An acidic patch and an exposed sheet surface make different demands on a binder. Carboxylates need hydrogen-bond donors or positive charges to replace the water they lose, while strands bearing both greasy and charged side chains need a partner that covers the first kind without stranding the second. This site on the SCP2 domain-containing protein from Heyndrickxia presents both tasks to a nanobody.

Target sequence: MKQTIQFFLNSLARKKQLRMLLPAVPVTVLFRDGDECCLVAFSKERCVQLETGNADFELEMALRQFEQLLSRRARLGTFLKMGELRYRGTYRHFLLLESLFWLSGTPQPAPKSKAKSA

Starting nanobody: EVQLVESGGGVVQPGGSLRLSCAASGFTISKHNMYWYRQAAGIERELIASITSSGRIYYVDSVKGRFTISRDNSENTMYLQMNSLRAEDTGLYYCTALIIRGITGDRYMQTYWGQGTLVTVSS

Predicted structure:
């Protein structure tokens, strides 16, 4: 989880034009796949993983689905329609995350196999 | 109060072995995600291994096959068995616990750190 989300945050940082989508007041998002989790603050200033904090928004889905979003093989809204994710928080924050995942993603053929986990 | 105390660090020759311990108090380690980090001089802390409450284990590529994470729930202690040690494994080793409180939609996440144990691999 933490490494997949860090890859996402690094991709956002490389696309500076996406800063205009980010909130001025930080929004905190808890990403979950069962017991695996990662808390992130999203703001115009920076997008970073947090060690401590409250979650303004919670998004639960399988880790492989996060990876599909990052390669633009899927959209977050499609997973919602198919009942493959759950979220708690505002629909406005859901749409923000959908935009960030899609616009930060890079279409990729099947990646070279460097095992990211064992 | 939550406390994490690392031990088992020391000086060892290349190819040697050490076992680190992380004794936890104030919470039950089997119910939380636990992590090992290391920090070499002048470098940011890096995650090297983790075990989730459900028992899912992760290793960074540089330690796979050499390091083994485990826990003893009866002793409330996590371990890191380090074999085939290399000079680049030298650093300060930290254990961490991730504790999430509250209910869905009102969660608070807190990370606890130990003080670290020093591992020196020198020839």
């Amino acid at each position: 989880m933490k490494q997949t989300i860090q890859f996402f945050l690094n991709s956002l940082a490389r696309k500076k034009q996406l800063r205009m989508l980010l909130p001025a007041v930080p929004v905190t998002v808890l990403f979950r796949d069962g017991d695996e989790c990662c808390l992130v603050a999203f703001s115009k200033e920076r997008c970073v993983q947090l060690e401590t904090g409250n979650a303004d928004f919670e998004l639960e889905m399988a880790l492989r689905q996060f990876e599909q979003l990052l390669s633009r093989r899927a959209r977050l809204g499609t997973f919602l329609k198919m009942g493959e994710l759950r979220y708690r928080g505002t629909y406005r924050h859901f749409l923000l995350l959908e935009s960030l995942f899609w616009l930060s993603g890079t279409p990729q053929p099947a990646p070279k196999s460097k095992a990211k986990s064992a | 109060e939550v406390q994490l105390v690392e031990s088992g660090g020391g000086v060892v020759q290349p190819g040697g072995s050490l076992r680190l311990s992380c004794a936890a108090s104030g919470f039950t380690i089997s119910k939380h995600n636990m992590y090992w980090y290391r920090q070499a001089a002048g470098i940011e802390r890096e995650l090297i291994a983790s075990i989730t409450s459900s028992g899912r284990i992760y290793y960074v590529d540089s330690v796979k096959g050499r390091f083994t994470i485990s826990r003893d729930n009866s002793e409330n202690t996590m371990y890191l068995q380090m074999n085939s040690l290399r000079a680049e494994d030298t650093g300060l080793y930290y254990c961490t616990a991730l504790i999430i409180r509250g209910i869905t939609g009102d969660r608070y996440m807190q990370t606890y750190w130990g003080q670290g144990t020093l591992v020196t691999v020198s020839s």

All structures and outcomes here are computed predictions, and none comes from an experiment. Numbering runs sequentially along each chain, not by an antibody scheme. Every change is made to the binder, and each design is built on and compared with the best design so far.

Problem: What does N33H, in CDR1, do to binding?

Solution: It is predicted to diminish binding greatly. Binder N33 hydrogen-bonds to the backbone of target D35, and the bulkier histidine ring may be unable to match that geometry. The variant cannot be placed reliably on the target, so this remains an inference, and N33 stays.

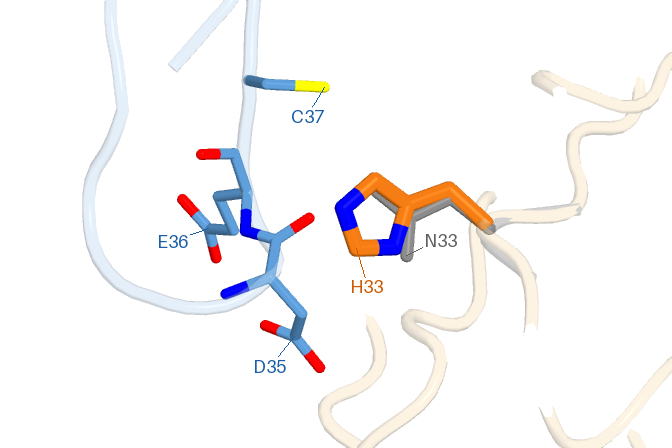
N33H overlaid on the earlier pose, with the old side chain gray, the new one orange and target D35, E36 and C37 blue. Only one of the repeated predictions is pictured each time, with dashes for its possible hydrogen bonds; the discussion ignores those that don't recur across predictions.

Problem: How does T104G, in CDR3, fare?

Solution: The design is predicted to bind far worse and is dropped. Binder T104 rests against target R88. Glycine removes that side chain and probably loosens the loop, though no dependable complex emerges to show it.

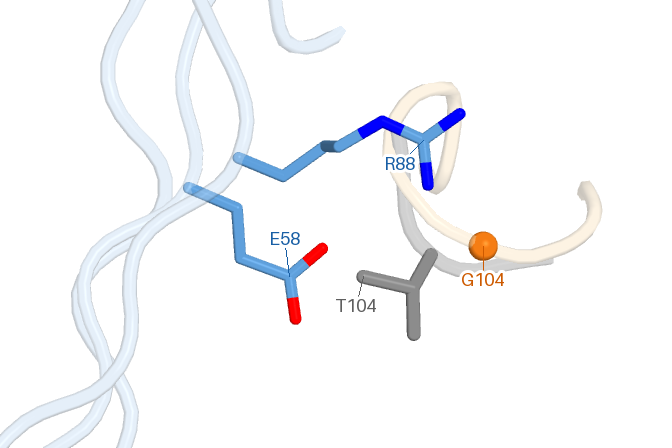
T104G superimposed on the earlier pose, beside target E58 and R88.

Problem: What follows from R107W, also in CDR3?

Solution: Predicted binding falls steeply, so R107 remains. This arginine forms a salt bridge with target E58, lies against target L30 and pairs backbones with target A55. Tryptophan has no settled pose, but losing the salt bridge plausibly outweighs any relief of repulsion from nearby target R32.

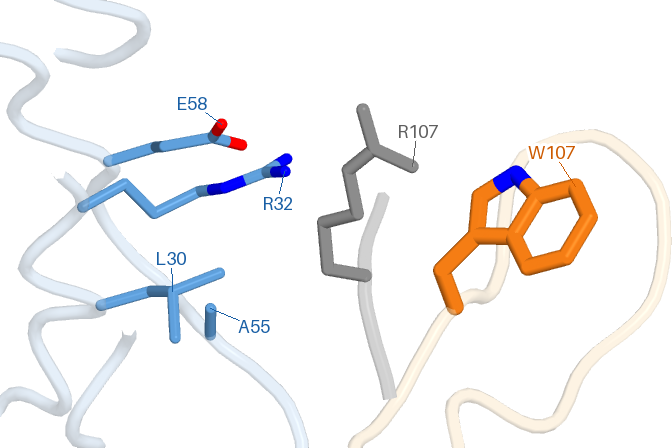
R107W laid onto the earlier pose, with target L30, R32, A55 and E58.

Problem: How does the CDR3 change T111K compare?

Solution: It is predicted to bind much worse and is not kept. Binder T111 holds the backbone of target E51 through both its own backbone and its hydroxyl. A long lysine is unlikely to reproduce that short-range hydroxyl bond, although its placement is uncertain.

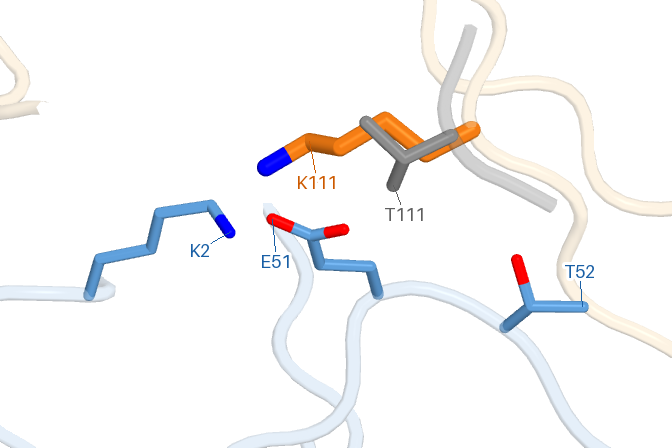
T111K with target K2, E51 and T52.

Problem: What happens with T52Q+Y108I, spanning CDR2 and CDR3?

Solution: The pair is predicted to diminish binding sharply and is discarded. Binder T52 hydrogen-bonds to target D35, while binder Y108 covers target T52, G53 and N54. Glutamine may overshoot the aspartate, but with two changes and no trustworthy structure, neither can be blamed alone.

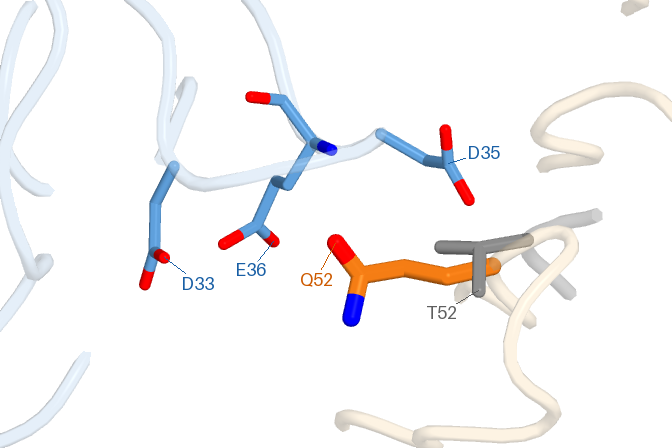
Binder T52Q near target D33, D35 and E36.

Problem: What is the effect of R56H+T104N, in CDR2 and CDR3?

Solution: Binding is predicted to be far worse, and neither change stays. Binder R56 forms salt bridges with target D33, D35 and E36, which a shorter, mostly neutral histidine is unlikely to sustain. Asparagine may also disturb the packing against target R88, but the new contacts are unresolved.

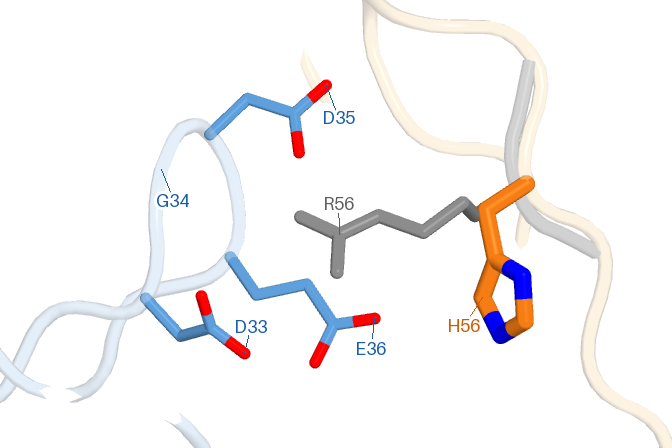
R56H overlaid on the earlier pose, with target D33, G34, D35 and E36.

Problem: Does S53K, in CDR2, help or hurt?

Solution: It is predicted to bind worse, so serine stays. Binder S53 hydrogen-bonds to target D35 through both backbone and side chain. Lysine yields no reliable pose despite its complementary charge, suggesting that a small, well-placed donor matters more here.

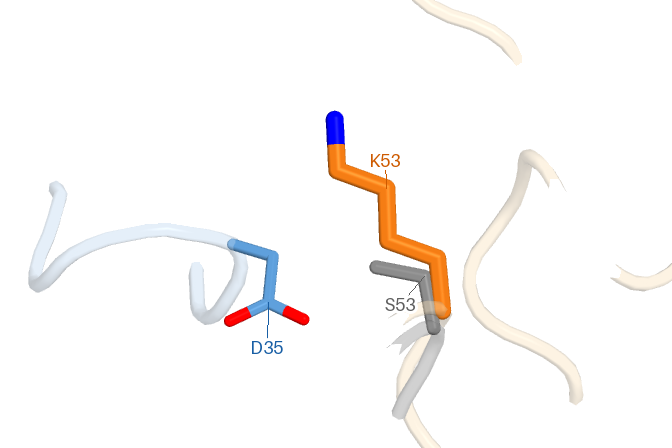
S53K beside target D35.

Problem: Where does S54T+G105Q, in CDR2 and CDR3, rank?

Solution: A large loss of binding is predicted, and the pair is set aside. Binder S54 makes two hydrogen bonds to target D35, and binder G105 only grazes target E58 and R88. Added bulk could crowd either spot or reshape a loop, but the complex is too uncertain to tell.

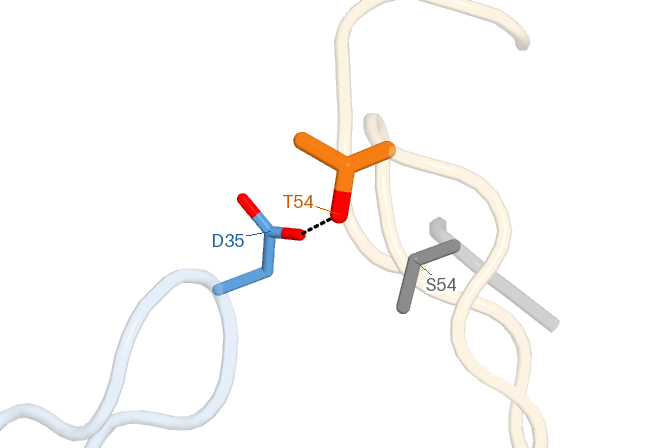
S54T beside target D35.

Problem: What comes of T104G+M109L, both in CDR3?

Solution: The design is predicted to bind worse and is not carried forward. Glycine again removes the side chain that meets target R88, while leucine replaces a methionine lying against target L39 and E51. The loss is milder than with T104G alone, but neither design has a firm pose to explain why.

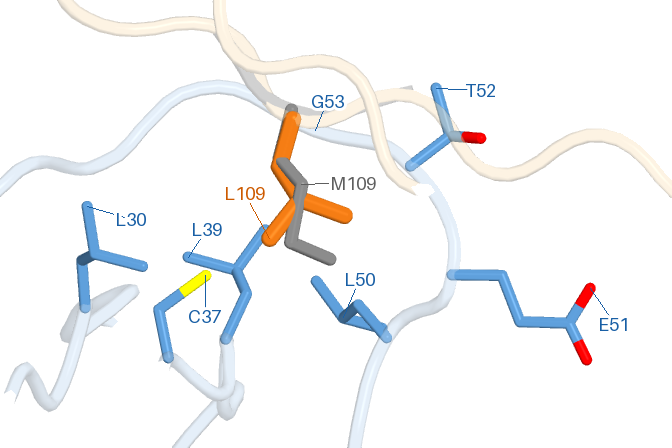
M109L among target L30, C37, L39, L50, E51, T52 and G53.

Problem: How does the CDR2 pair R56Y+I57L perform?

Solution: It is predicted to diminish binding severely and is rejected. Tyrosine cannot form the salt bridges that binder R56 makes with the acidic patch, whereas binder I57 merely brushes target A118. Lost charge is the likelier cause, though the changes are not separated and their contacts are unknown.

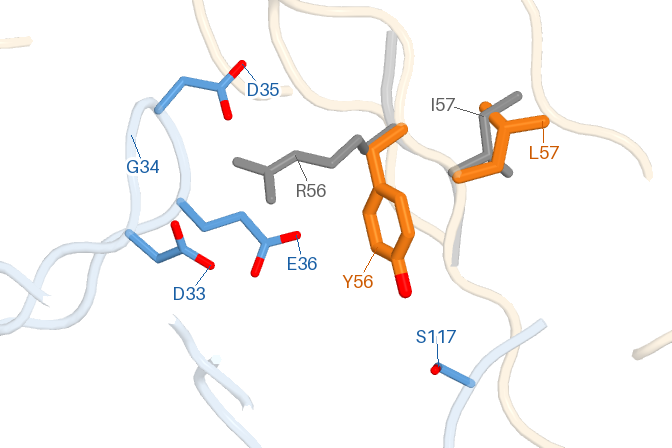
R56Y+I57L laid onto the earlier pose, with target D33, G34, D35, E36 and S117.

Problem: What does T52I+T111V, in CDR2 and CDR3, do?

Solution: Predicted binding is much worse, so both threonines stay. Binder T52 donates a hydrogen bond to target D35, and binder T111 donates one to the backbone of target E51. The replacements keep the branching but lack hydroxyls, a plausible cause that the uncertain structure cannot confirm.

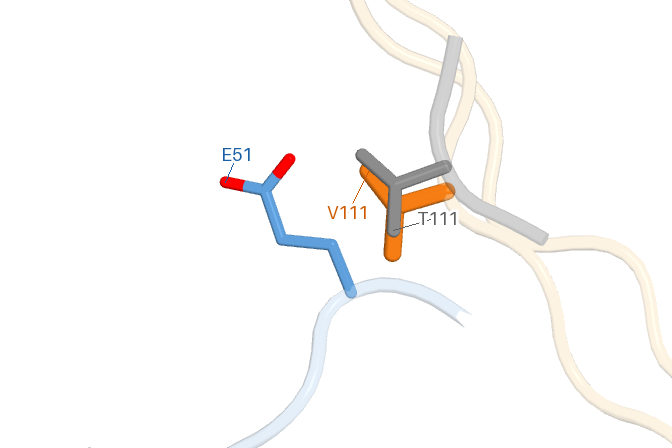
T111V beside target E51.

Problem: How does binding respond to S53E+T111P, in CDR2 and CDR3?

Solution: The design is predicted to bind far worse and is dropped. Glutamate would put negative charge where binder S53 bonds to target D35. Proline lacks both the hydroxyl and the backbone NH that threonine can offer target E51. Either could be responsible, and no credible pose distinguishes them.

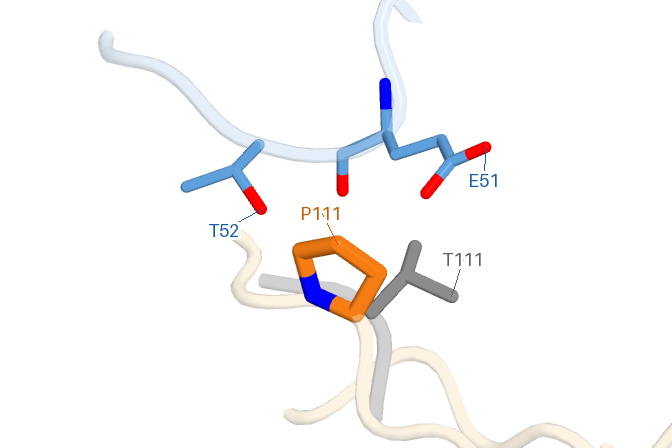
T111P superimposed on the earlier pose, with target E51 and T52.

Problem: What follows from T104W+M109I, both in CDR3?

Solution: The pair is predicted to boost binding, and this becomes the best design so far. Where binder T104 leans only on target R88, W104 spreads across target E58, E60, R86, Y87 and R88. Binder I109 keeps the backbone bond to target G53 and the contact with target L39, trading target E51 for L30. The broad indole probably suits the carbon-rich stems of the charged residues, but the credit belongs to the pair.

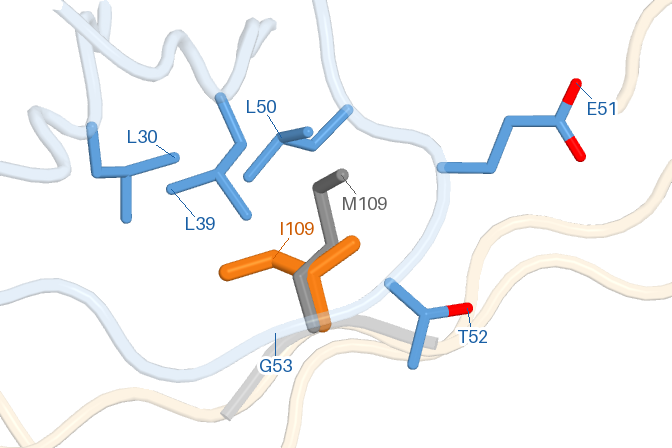
M109I among target L30, L39, L50, E51, T52 and G53.

Problem: How does I109L+T111V, within CDR3, compare?

Solution: It is predicted to diminish binding greatly, so I109 and T111 remain. Both positions keep their backbone hydrogen bonds, and leucine still meets target L39 while exchanging target L30 for E51. Valine still touches target E51 but loses the hydroxyl bond to its backbone. That loss fits every replacement of binder T111, although leucine may contribute too.

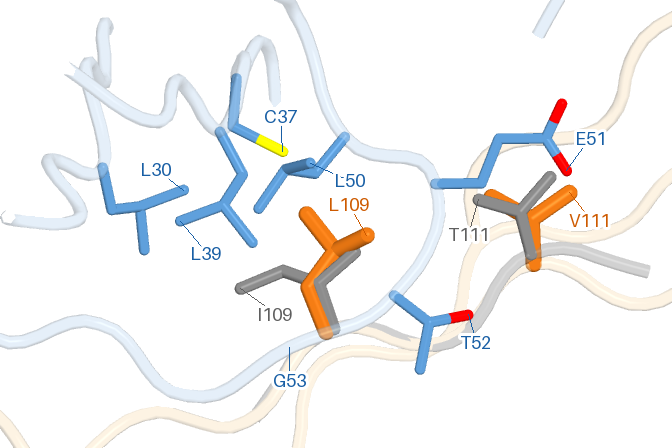
I109L+T111V with target L30, C37, L39, L50, E51, T52 and G53.

Problem: Does I100M, in CDR3, help or hurt?

Solution: This design is predicted to bind better, and M100 is carried forward. Binder I100 sits against target C37, whereas methionine reaches target R32. Its longer, flexible chain probably fits along the arginine's hydrocarbon stem.

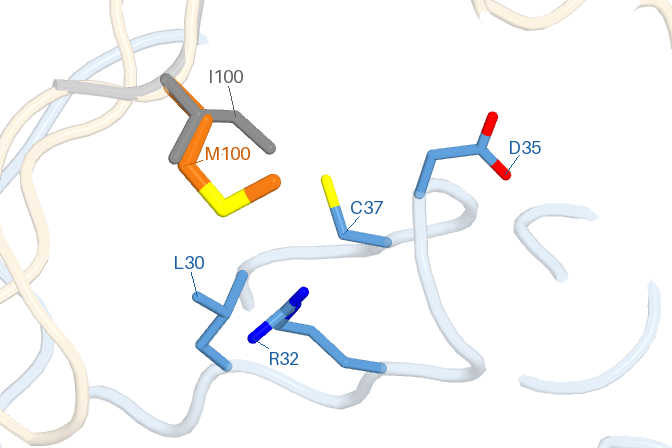
I100M with target L30, R32, D35 and C37.

Problem: What is the effect of Y58W+Y108S, in CDR2 and CDR3?

Solution: Together they are predicted to boost binding, and both are kept. Binder W58 still lies against target Q3 but gives up tyrosine's hydrogen bond, and binder S108 retains only the contact with target N54. Nearby, binder Q110 gains a hydrogen bond and packing with target T52, while binder I109 shifts from target L30 to E51. The changed residues' own contacts do not explain the gain, though a smaller residue at 108 may let its neighbours settle.

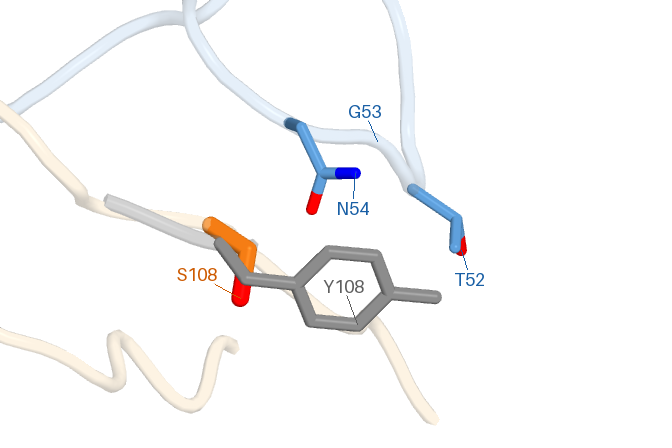
Y108S beside target T52, G53 and N54.

The best design overall carries Y58W+I100M+T104W+Y108S+M109I. It is predicted to bind far better than the start, and its interface is modelled with confidence.

Final nanobody: EVQLVESGGGVVQPGGSLRLSCAASGFTISKHNMYWYRQAAGIERELIASITSSGRIWYVDSVKGRFTISRDNSENTMYLQMNSLRAEDTGLYYCTALIMRGIWGDRSIQTYWGQGTLVTVSS

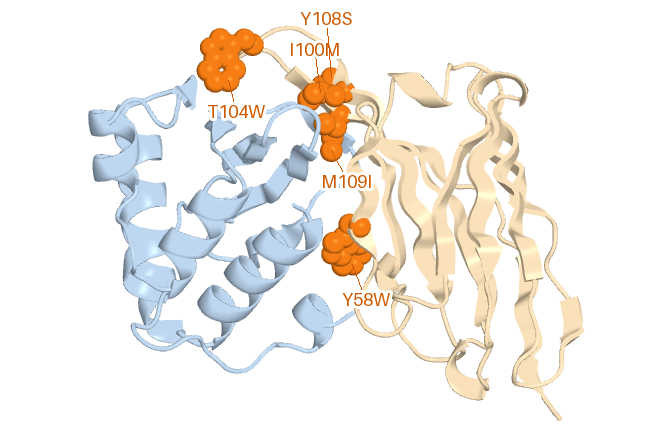
The whole final complex, with the target pale blue, the binder pale orange and the side chains that differ from the start as orange spheres.

At the acidic patch, the predictions favor small hydrogen-bond donors backed by one long positive side chain. Binder N33, T52, S53 and S54 converge on target D35, while binder R56 spans target D33, D35 and E36. Along the target's E51 to A55 stretch, they favor backbone pairing through binder positions 107, 109 and 111, with arginine at 107 to meet target E58 and a threonine hydroxyl at 111.

Across the sheet, they favor hydrophobic cover: methionine at binder 100 against target R32 and C37, tryptophan at 104 over the surface around target R88, and isoleucine at 109 on target L39. Binder W104 and I109 are supported only as a pair, as are W58 and S108. The predictions argue against enlarging the donors around target D35, replacing binder R56 or R107 with an aromatic residue, putting glycine at 104, or giving up the hydroxyl at 111.